User: The target is a DUF6303 family protein from Streptomyces. What site does my 81-residue minibinder occupy?

Target sequence: MTQTVRAGFGWSSEESAWVLYIISPGLEPSELAVSWPEAVAPPSLLERYDVLAELGYAVVQGGPEAWEWSEAADDRGEPFLLAYAVVRPLTDREVTEQAALGPG

Starting binder: SSEAERLLAEARAVLENPDATLDDLFEMFYALTDYFEENREAMSDEDLARFREAIAKILRRILRYLRRNRDKVMRDYRRNR

Here is the predicted structure of the unmutated complex.
């Protein structure tokens, strides 16, 4: 069981949505996914970090360099962009600290 | 570079295999990203481009695989049902 895993992020042309997935061997990966349908722009770094925290994860390295963007072409030759980030489970302290911040 | 070439060859084989399982894709994805994270500062521009392309293609296959199985989990972040 690794201390770090990966999160995937990008635009899904088939669903017309930005999607974020936790990619972890041994997990049911379909259970750790969030989408932003019909979003005009990609979700912000803050939005992605909020979603990751709700899923129980944090990026290992903060800031925009946390996301490694890569480009390729699909079977029709259309370019696509996808990113991954190296993420880790939240520590017990971090979970507690988030609860203590609450809505106040 | 012989480890880099081996990984890229394995990625091509996985991408060309229509029967690759989700486990195969995850293993390949982790092998590529582990190497990339450890070695990116020493990699040539050519190798960086080749790894980025392979990573993107594997990740796309993973996302397509997950899409088929996510109807029980996927919800709009902002609940726009």

Reply: The site consists mostly of strands and their adjoining loops. The binder's second and third helices lie across it, and a short strand near the binder's C-terminus runs beside a target strand. All structures and changes in binding described here are predictions, not measurements.

User: What does L63I do?

Reply: Predicted affinity rises, and this variant becomes the current lead. Leucine and isoleucine both contact target Tyr21 and Leu82 from the third helix. Their partners are the same, so the gain may reflect a better fit for a side chain that branches nearer the backbone.

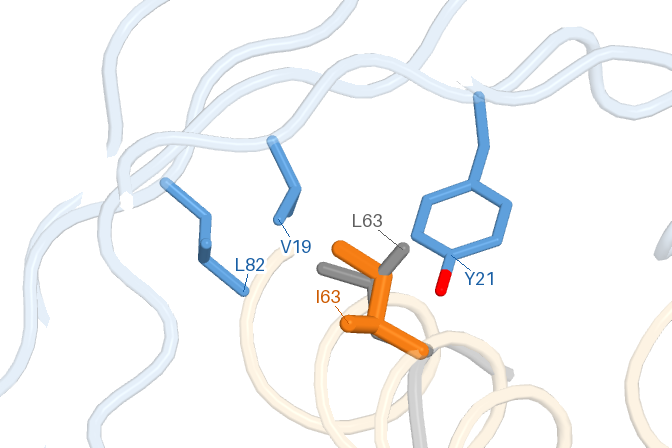
L63I near target Val19, Tyr21 and Leu82, with the old side chain gray, the new one orange and target residues blue. Each close-up shows one of several predicted models, with close polar atoms joined by dashes; only those that persist from model to model count as bonds in the text.

User: And R67F with Y77K?

Reply: The pair is predicted to be advantageous, and both substitutions carry forward. On the third helix, Arg67 lies against target Glu14 and Glu15, whereas Phe67 meets Ser12, Glu15 and the nonpolar Ala17 and Val19, plausible partners for a ring. In the binder's tail, Lys77 trades contact with target Val51 for a salt bridge to Glu54. This variant alone cannot divide the credit.

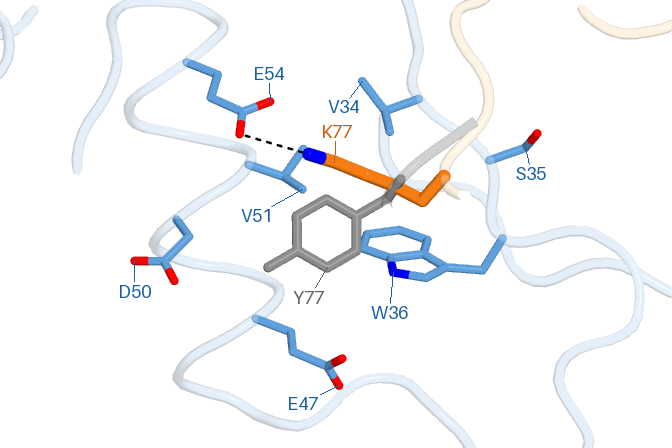
Y77K near target Val34, Ser35, Trp36, Val51 and Glu54.

User: How does Y30N fare?

Reply: Predicted affinity is about level, so the current lead stays. Tyr30, on the second helix, touches target Val5, Arg6, Ile23 and Pro25 and hydrogen-bonds to the backbone of Arg6 and Ile23. Asparagine hardly reaches this patch, so those contacts appear dispensable.

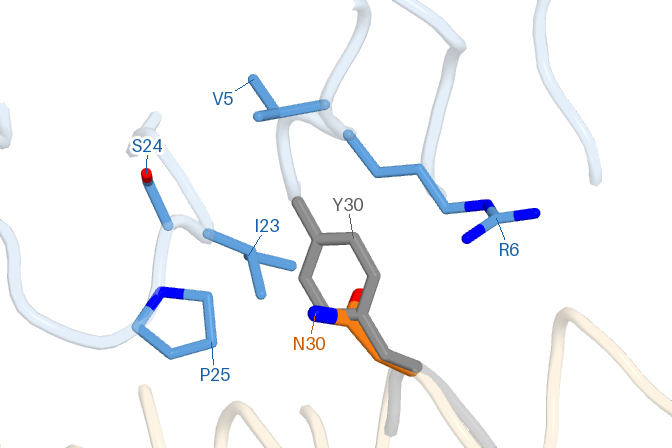
Y30N beside target Val5, Arg6, Ile23 and Pro25.

User: What about I55N?

Reply: It is predicted to be tolerated, but is not kept. This third-helix position exchanges nonpolar contact with target Tyr84 for a hydrogen bond to Ser70, perhaps an even trade.

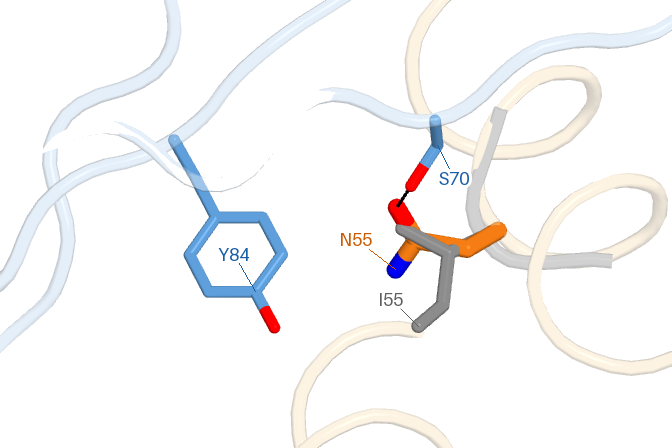
I55N with target Ser70 and Tyr84.

User: What happens with E41A, R52H and K77Y together?

Reply: They are expected to help, and all three enter the current lead. Binder position 41 has no lasting target contact either way. On the third helix, His52 gives up arginine's salt bridge to target Glu68 and hydrogen-bonds to Ser70. Tyr77 regains target Val51 and loses the bridge to Glu54. No substitution is isolated, and since position 77 changes in opposite directions in two improved variants, its preference is unresolved.

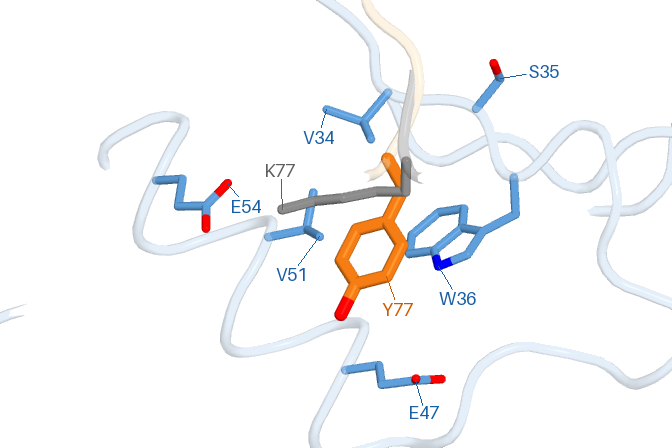
K77Y near target Val34, Ser35, Trp36, Val51 and Glu54.

User: And A31R with T33V?

Reply: Predicted affinity hardly moves, and neither is kept. Both are on the second helix, where position 31 stays largely clear of the target. Valine retains threonine's contact with target Tyr84 but lacks the hydroxyl that bonds to Arg6. Binder Asp34 also loses its salt bridge to that arginine, suggesting that neither polar link is essential.

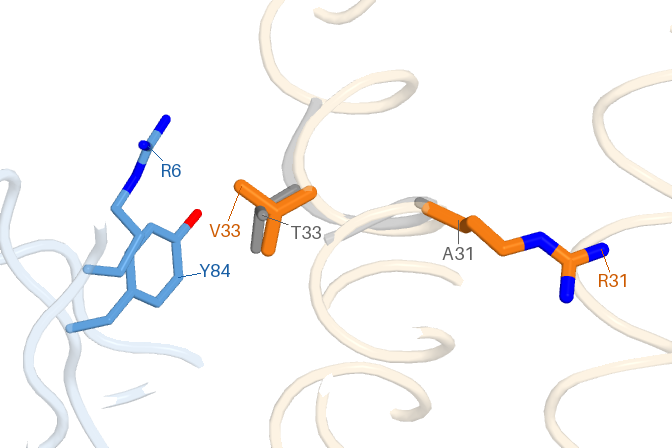
T33V and A31R, shown with target Arg6 and Tyr84.

User: What do H52R and K57Y do?

Reply: Together they are expected to make little difference, leaving the current lead in place. Arg52 restores the salt bridge to target Glu68. Farther along that helix, Tyr57 keeps lysine's contact with target Ala72, adds Phe80 and hydrogen-bonds to the Ala73 backbone. The added contacts bring no evident benefit.

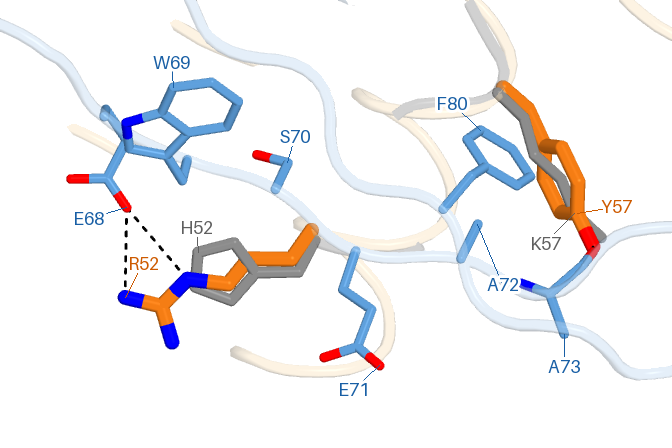
H52R and K57Y near target Glu68, Ser70, Ala72, Ala73 and Phe80.

User: How about F29W?

Reply: Predicted affinity falls sharply, so Phe29 stays. Both rings reach from the second helix to target Arg6, Ile23 and Tyr84, but with tryptophan, neighbouring binder residues lose contacts: Tyr30 with target Val5, Thr33 with Tyr84, and Phe36 with Glu68. The larger ring may be too bulky for this space and shift the helix.

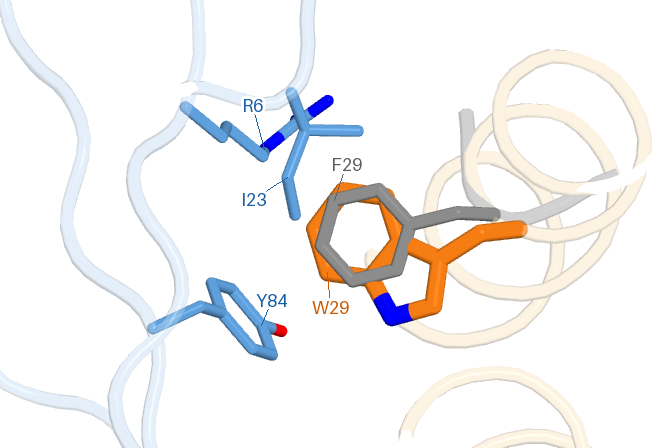
F29W among target Arg6, Ile23 and Tyr84.

User: And Y30A with H52S?

Reply: The combination is predicted to be tolerated, without displacing the current lead. Ala30 only grazes target Pro25, again suggesting that the tyrosine is optional. Ser52 hydrogen-bonds to the backbone of target Glu71 in place of histidine's bond to Ser70.

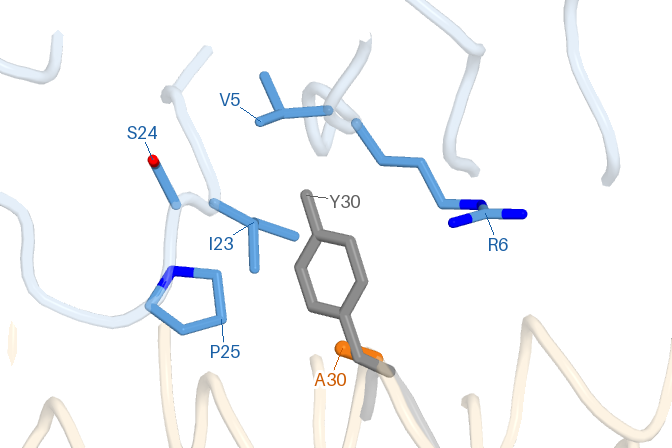
Y30A beside target Val5, Arg6, Ile23 and Pro25.

User: What does K57L do?

Reply: Predicted affinity holds steady, and lysine stays. Leucine keeps the contact with target Ala72 and adds Phe80, as tyrosine does. Extra nonpolar contact at this spot seems to count for little.

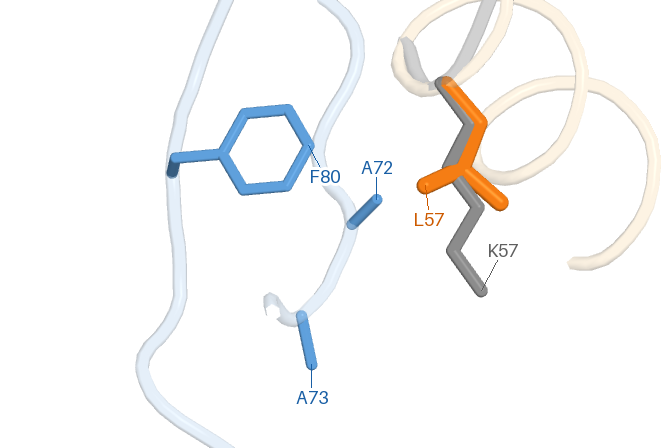
K57L near target Ala72, Ala73 and Phe80.

User: What about F26Q with Y77P?

Reply: This pair is expected to hurt and is dropped. Phe26, on the second helix, rests against target Ile23, Ser24 and Pro25; glutamine offers a more polar surface and a hydrogen bond to the Ser24 backbone. Pro77 touches target Pro37 but loses Val34, Trp36, Val51 and the backbone hydrogen bond with Ser35, consistent with proline's missing amide hydrogen. Either substitution could be responsible.

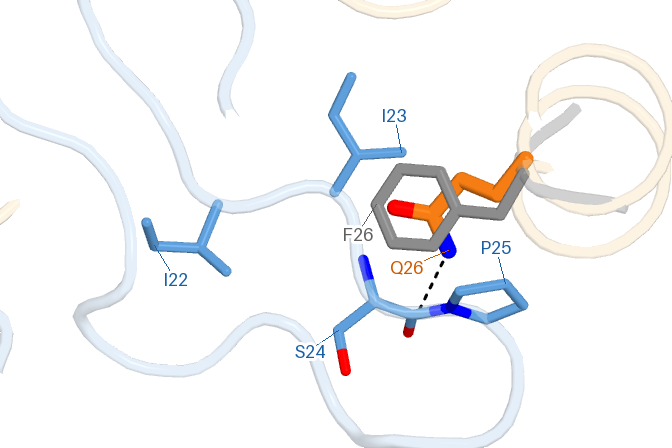
F26Q beside target Ile22, Ile23, Ser24 and Pro25.

User: How do D76Y and Y77I fare?

Reply: They are predicted to be neutral together and are not adopted. On the binder's short strand, Tyr76 stays against target Pro37 but loses aspartate's hydrogen bond to Ser35. Ile77 gives up target Val51 while preserving Val34, Trp36 and the backbone pairing with Ser35, which may be enough to hold the tail.

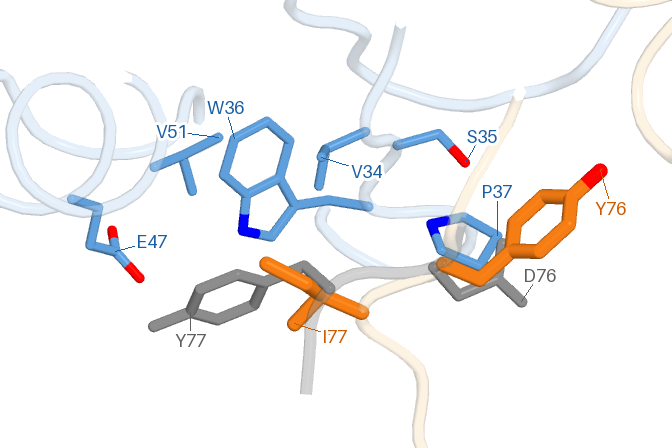
Y77I and D76Y near target Val34, Ser35, Trp36, Pro37 and Val51.

User: And F36R with E37K?

Reply: Predicted affinity is essentially unchanged, as is the current lead. On the second helix, Arg36 turns phenylalanine's contact with target Glu68 into a salt bridge and hydrogen-bonds to Tyr84. Lys37 loses glutamate's bond to target Tyr84 and swaps one like-charged neighbour, Glu68, for another, Arg6. Gains and losses may cancel.

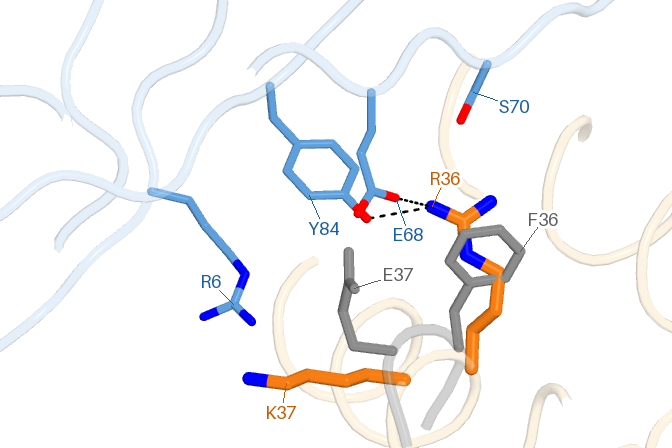
F36R and E37K with target Arg6, Glu68, Ser70 and Tyr84.

User: What does F67R do by itself?

Reply: It is predicted to be damaging, so Phe67 stays. In the current lead, the ring contacts target Glu15, Ala17, Val19 and Ser35, while arginine lies against only Glu14 and Glu15. Covering the nonpolar patch appears more valuable than placing a positive charge by the acidic loop, which supports a role for R67F in the earlier gain.

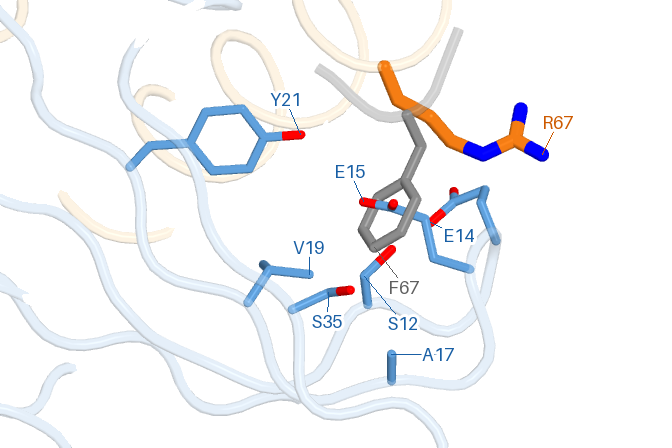
F67R near target Glu14, Glu15, Ala17, Val19 and Ser35.

User: What about D24E, F26S and R60Q?

Reply: The trio is expected neither to help nor to hurt, and is not kept. Binder position 24 makes no persistent target contact, and position 60 touches target Phe80 as either arginine or glutamine. Ser26 keeps target Pro25 but loses Ile23 and Ser24. The contacts do not explain why removing the ring costs so little here.

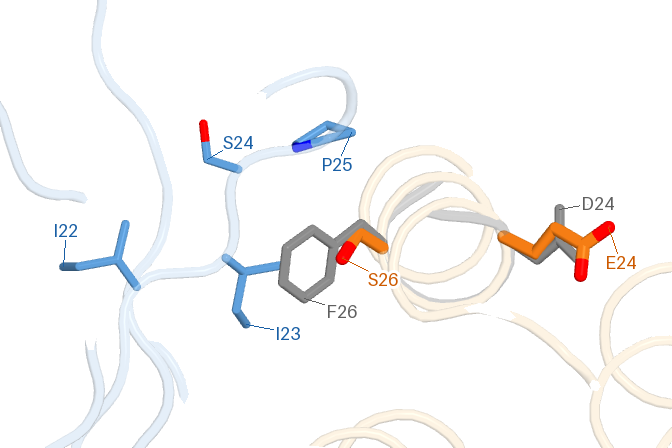
F26S and D24E, shown with target Ile23, Ser24 and Pro25.

User: And F26D, D34Y and H52L?

Reply: Predicted affinity falls, and the variant is set aside. Asp26 hydrogen-bonds to target Tyr21 but leaves Ser24 and Pro25 and puts a charge against nonpolar Ile23. Tyr34 loses the salt bridge to target Arg6, while Leu52 touches target Glu68 instead of bonding to Ser70. Partly burying the aspartate could be costly, though the three effects cannot be separated.

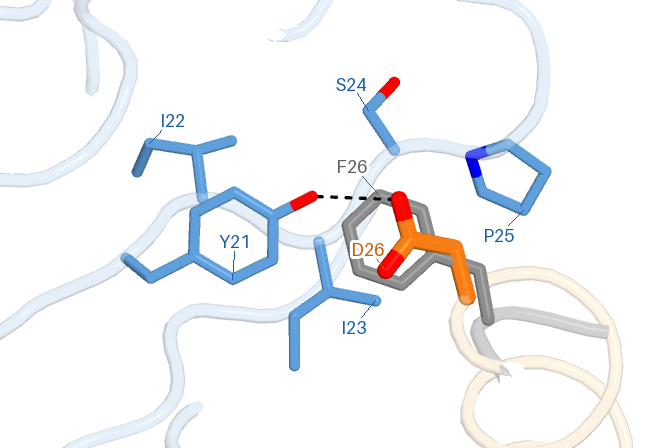
F26D beside target Tyr21, Ile23, Ser24 and Pro25.

User: How does F26Q fare alone?

Reply: It is expected to hurt, so Phe26 remains. Glutamine still touches target Ile23 and Pro25 and bonds to the Ser24 backbone. Since the serine variant is tolerated, the problem may be holding a polar group against Ile23 more than losing the ring. This substitution could also account for the decline seen with Y77P, leaving proline's own effect unknown.

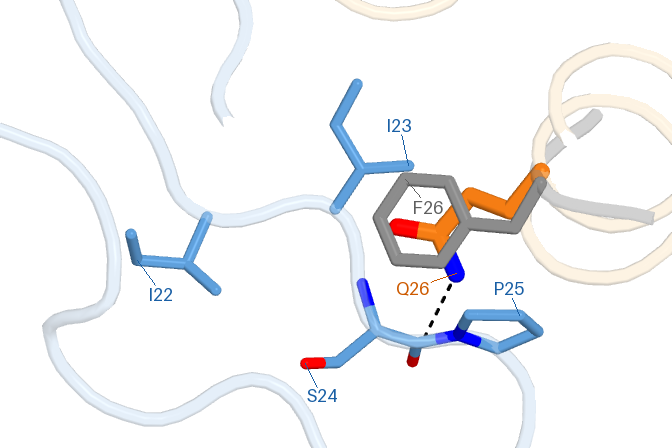
F26Q with target Ile22, Ile23, Ser24 and Pro25.

User: What do T33V and R60Q do together?

Reply: They are predicted to be tolerated, and the current lead stands. Val33 again keeps target Tyr84 and loses the hydrogen bond to Arg6, while Gln60 maintains contact with target Phe80. Neither the hydroxyl at binder position 33 nor the charge at 60 seems necessary.

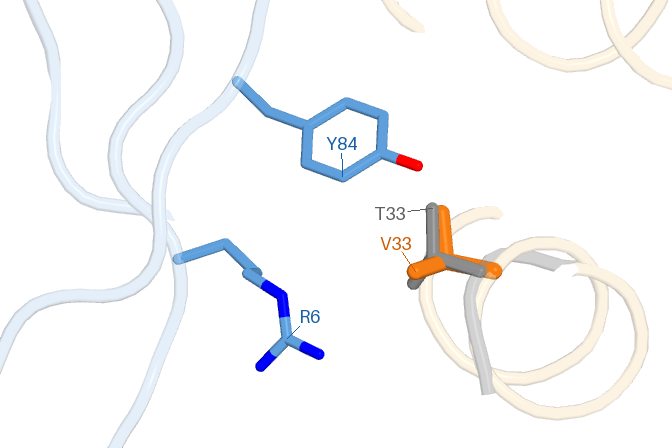
T33V near target Arg6 and Tyr84.

User: Which variant is best overall?

Reply: The one carrying E41A, R52H, L63I and R67F, with Tyr77 as in the start. Its predicted affinity is far above the starting binder's, and its interface is modelled with confidence.

Final binder: SSEAERLLAEARAVLENPDATLDDLFEMFYALTDYFEENRAAMSDEDLARFHEAIAKILRRIIRYLFRNRDKVMRDYRRNR

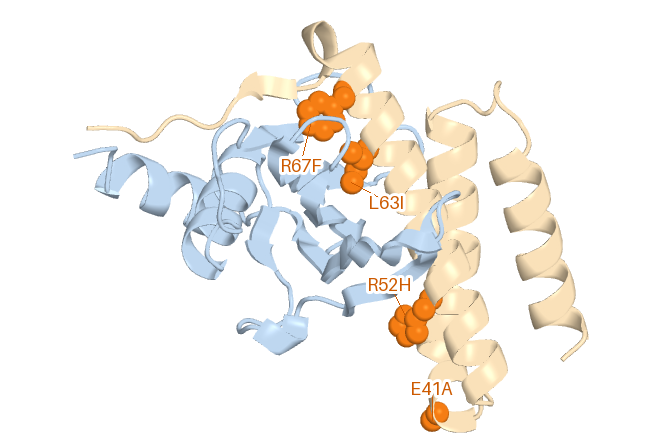
The whole final complex, with the target pale blue, the binder pale orange and side chains that differ from the start as orange spheres.

User: What does this target want from a binder?

Reply: The predictions favor well-fitted nonpolar side chains on both contacting helices: Phe29 against target Arg6, Ile23 and Tyr84; Ile63 against target Val19, Tyr21 and Leu82; and Phe67 over target Ala17 and Val19. Binder Phe26 suits the target stretch from Ile23 to Pro25, although serine is tolerated in one combination. Every lead also pairs the backbone of binder position 77 with target Ser35, which tyrosine, lysine and isoleucine all allow.

On the binder, the predictions argue against tryptophan at 29 above all, then arginine at 67 and glutamine at 26. Aspartate at 26 and proline at 77 are suspect, but appear only alongside other substitutions. Positions 30, 55 and 57 accept quite different side chains, as do 33, 36, 37, 52, 60 and 76 in combinations. Overall, the predictions favor getting side-chain size and shape to match the nonpolar patches over adding hydrogen bonds or salt bridges.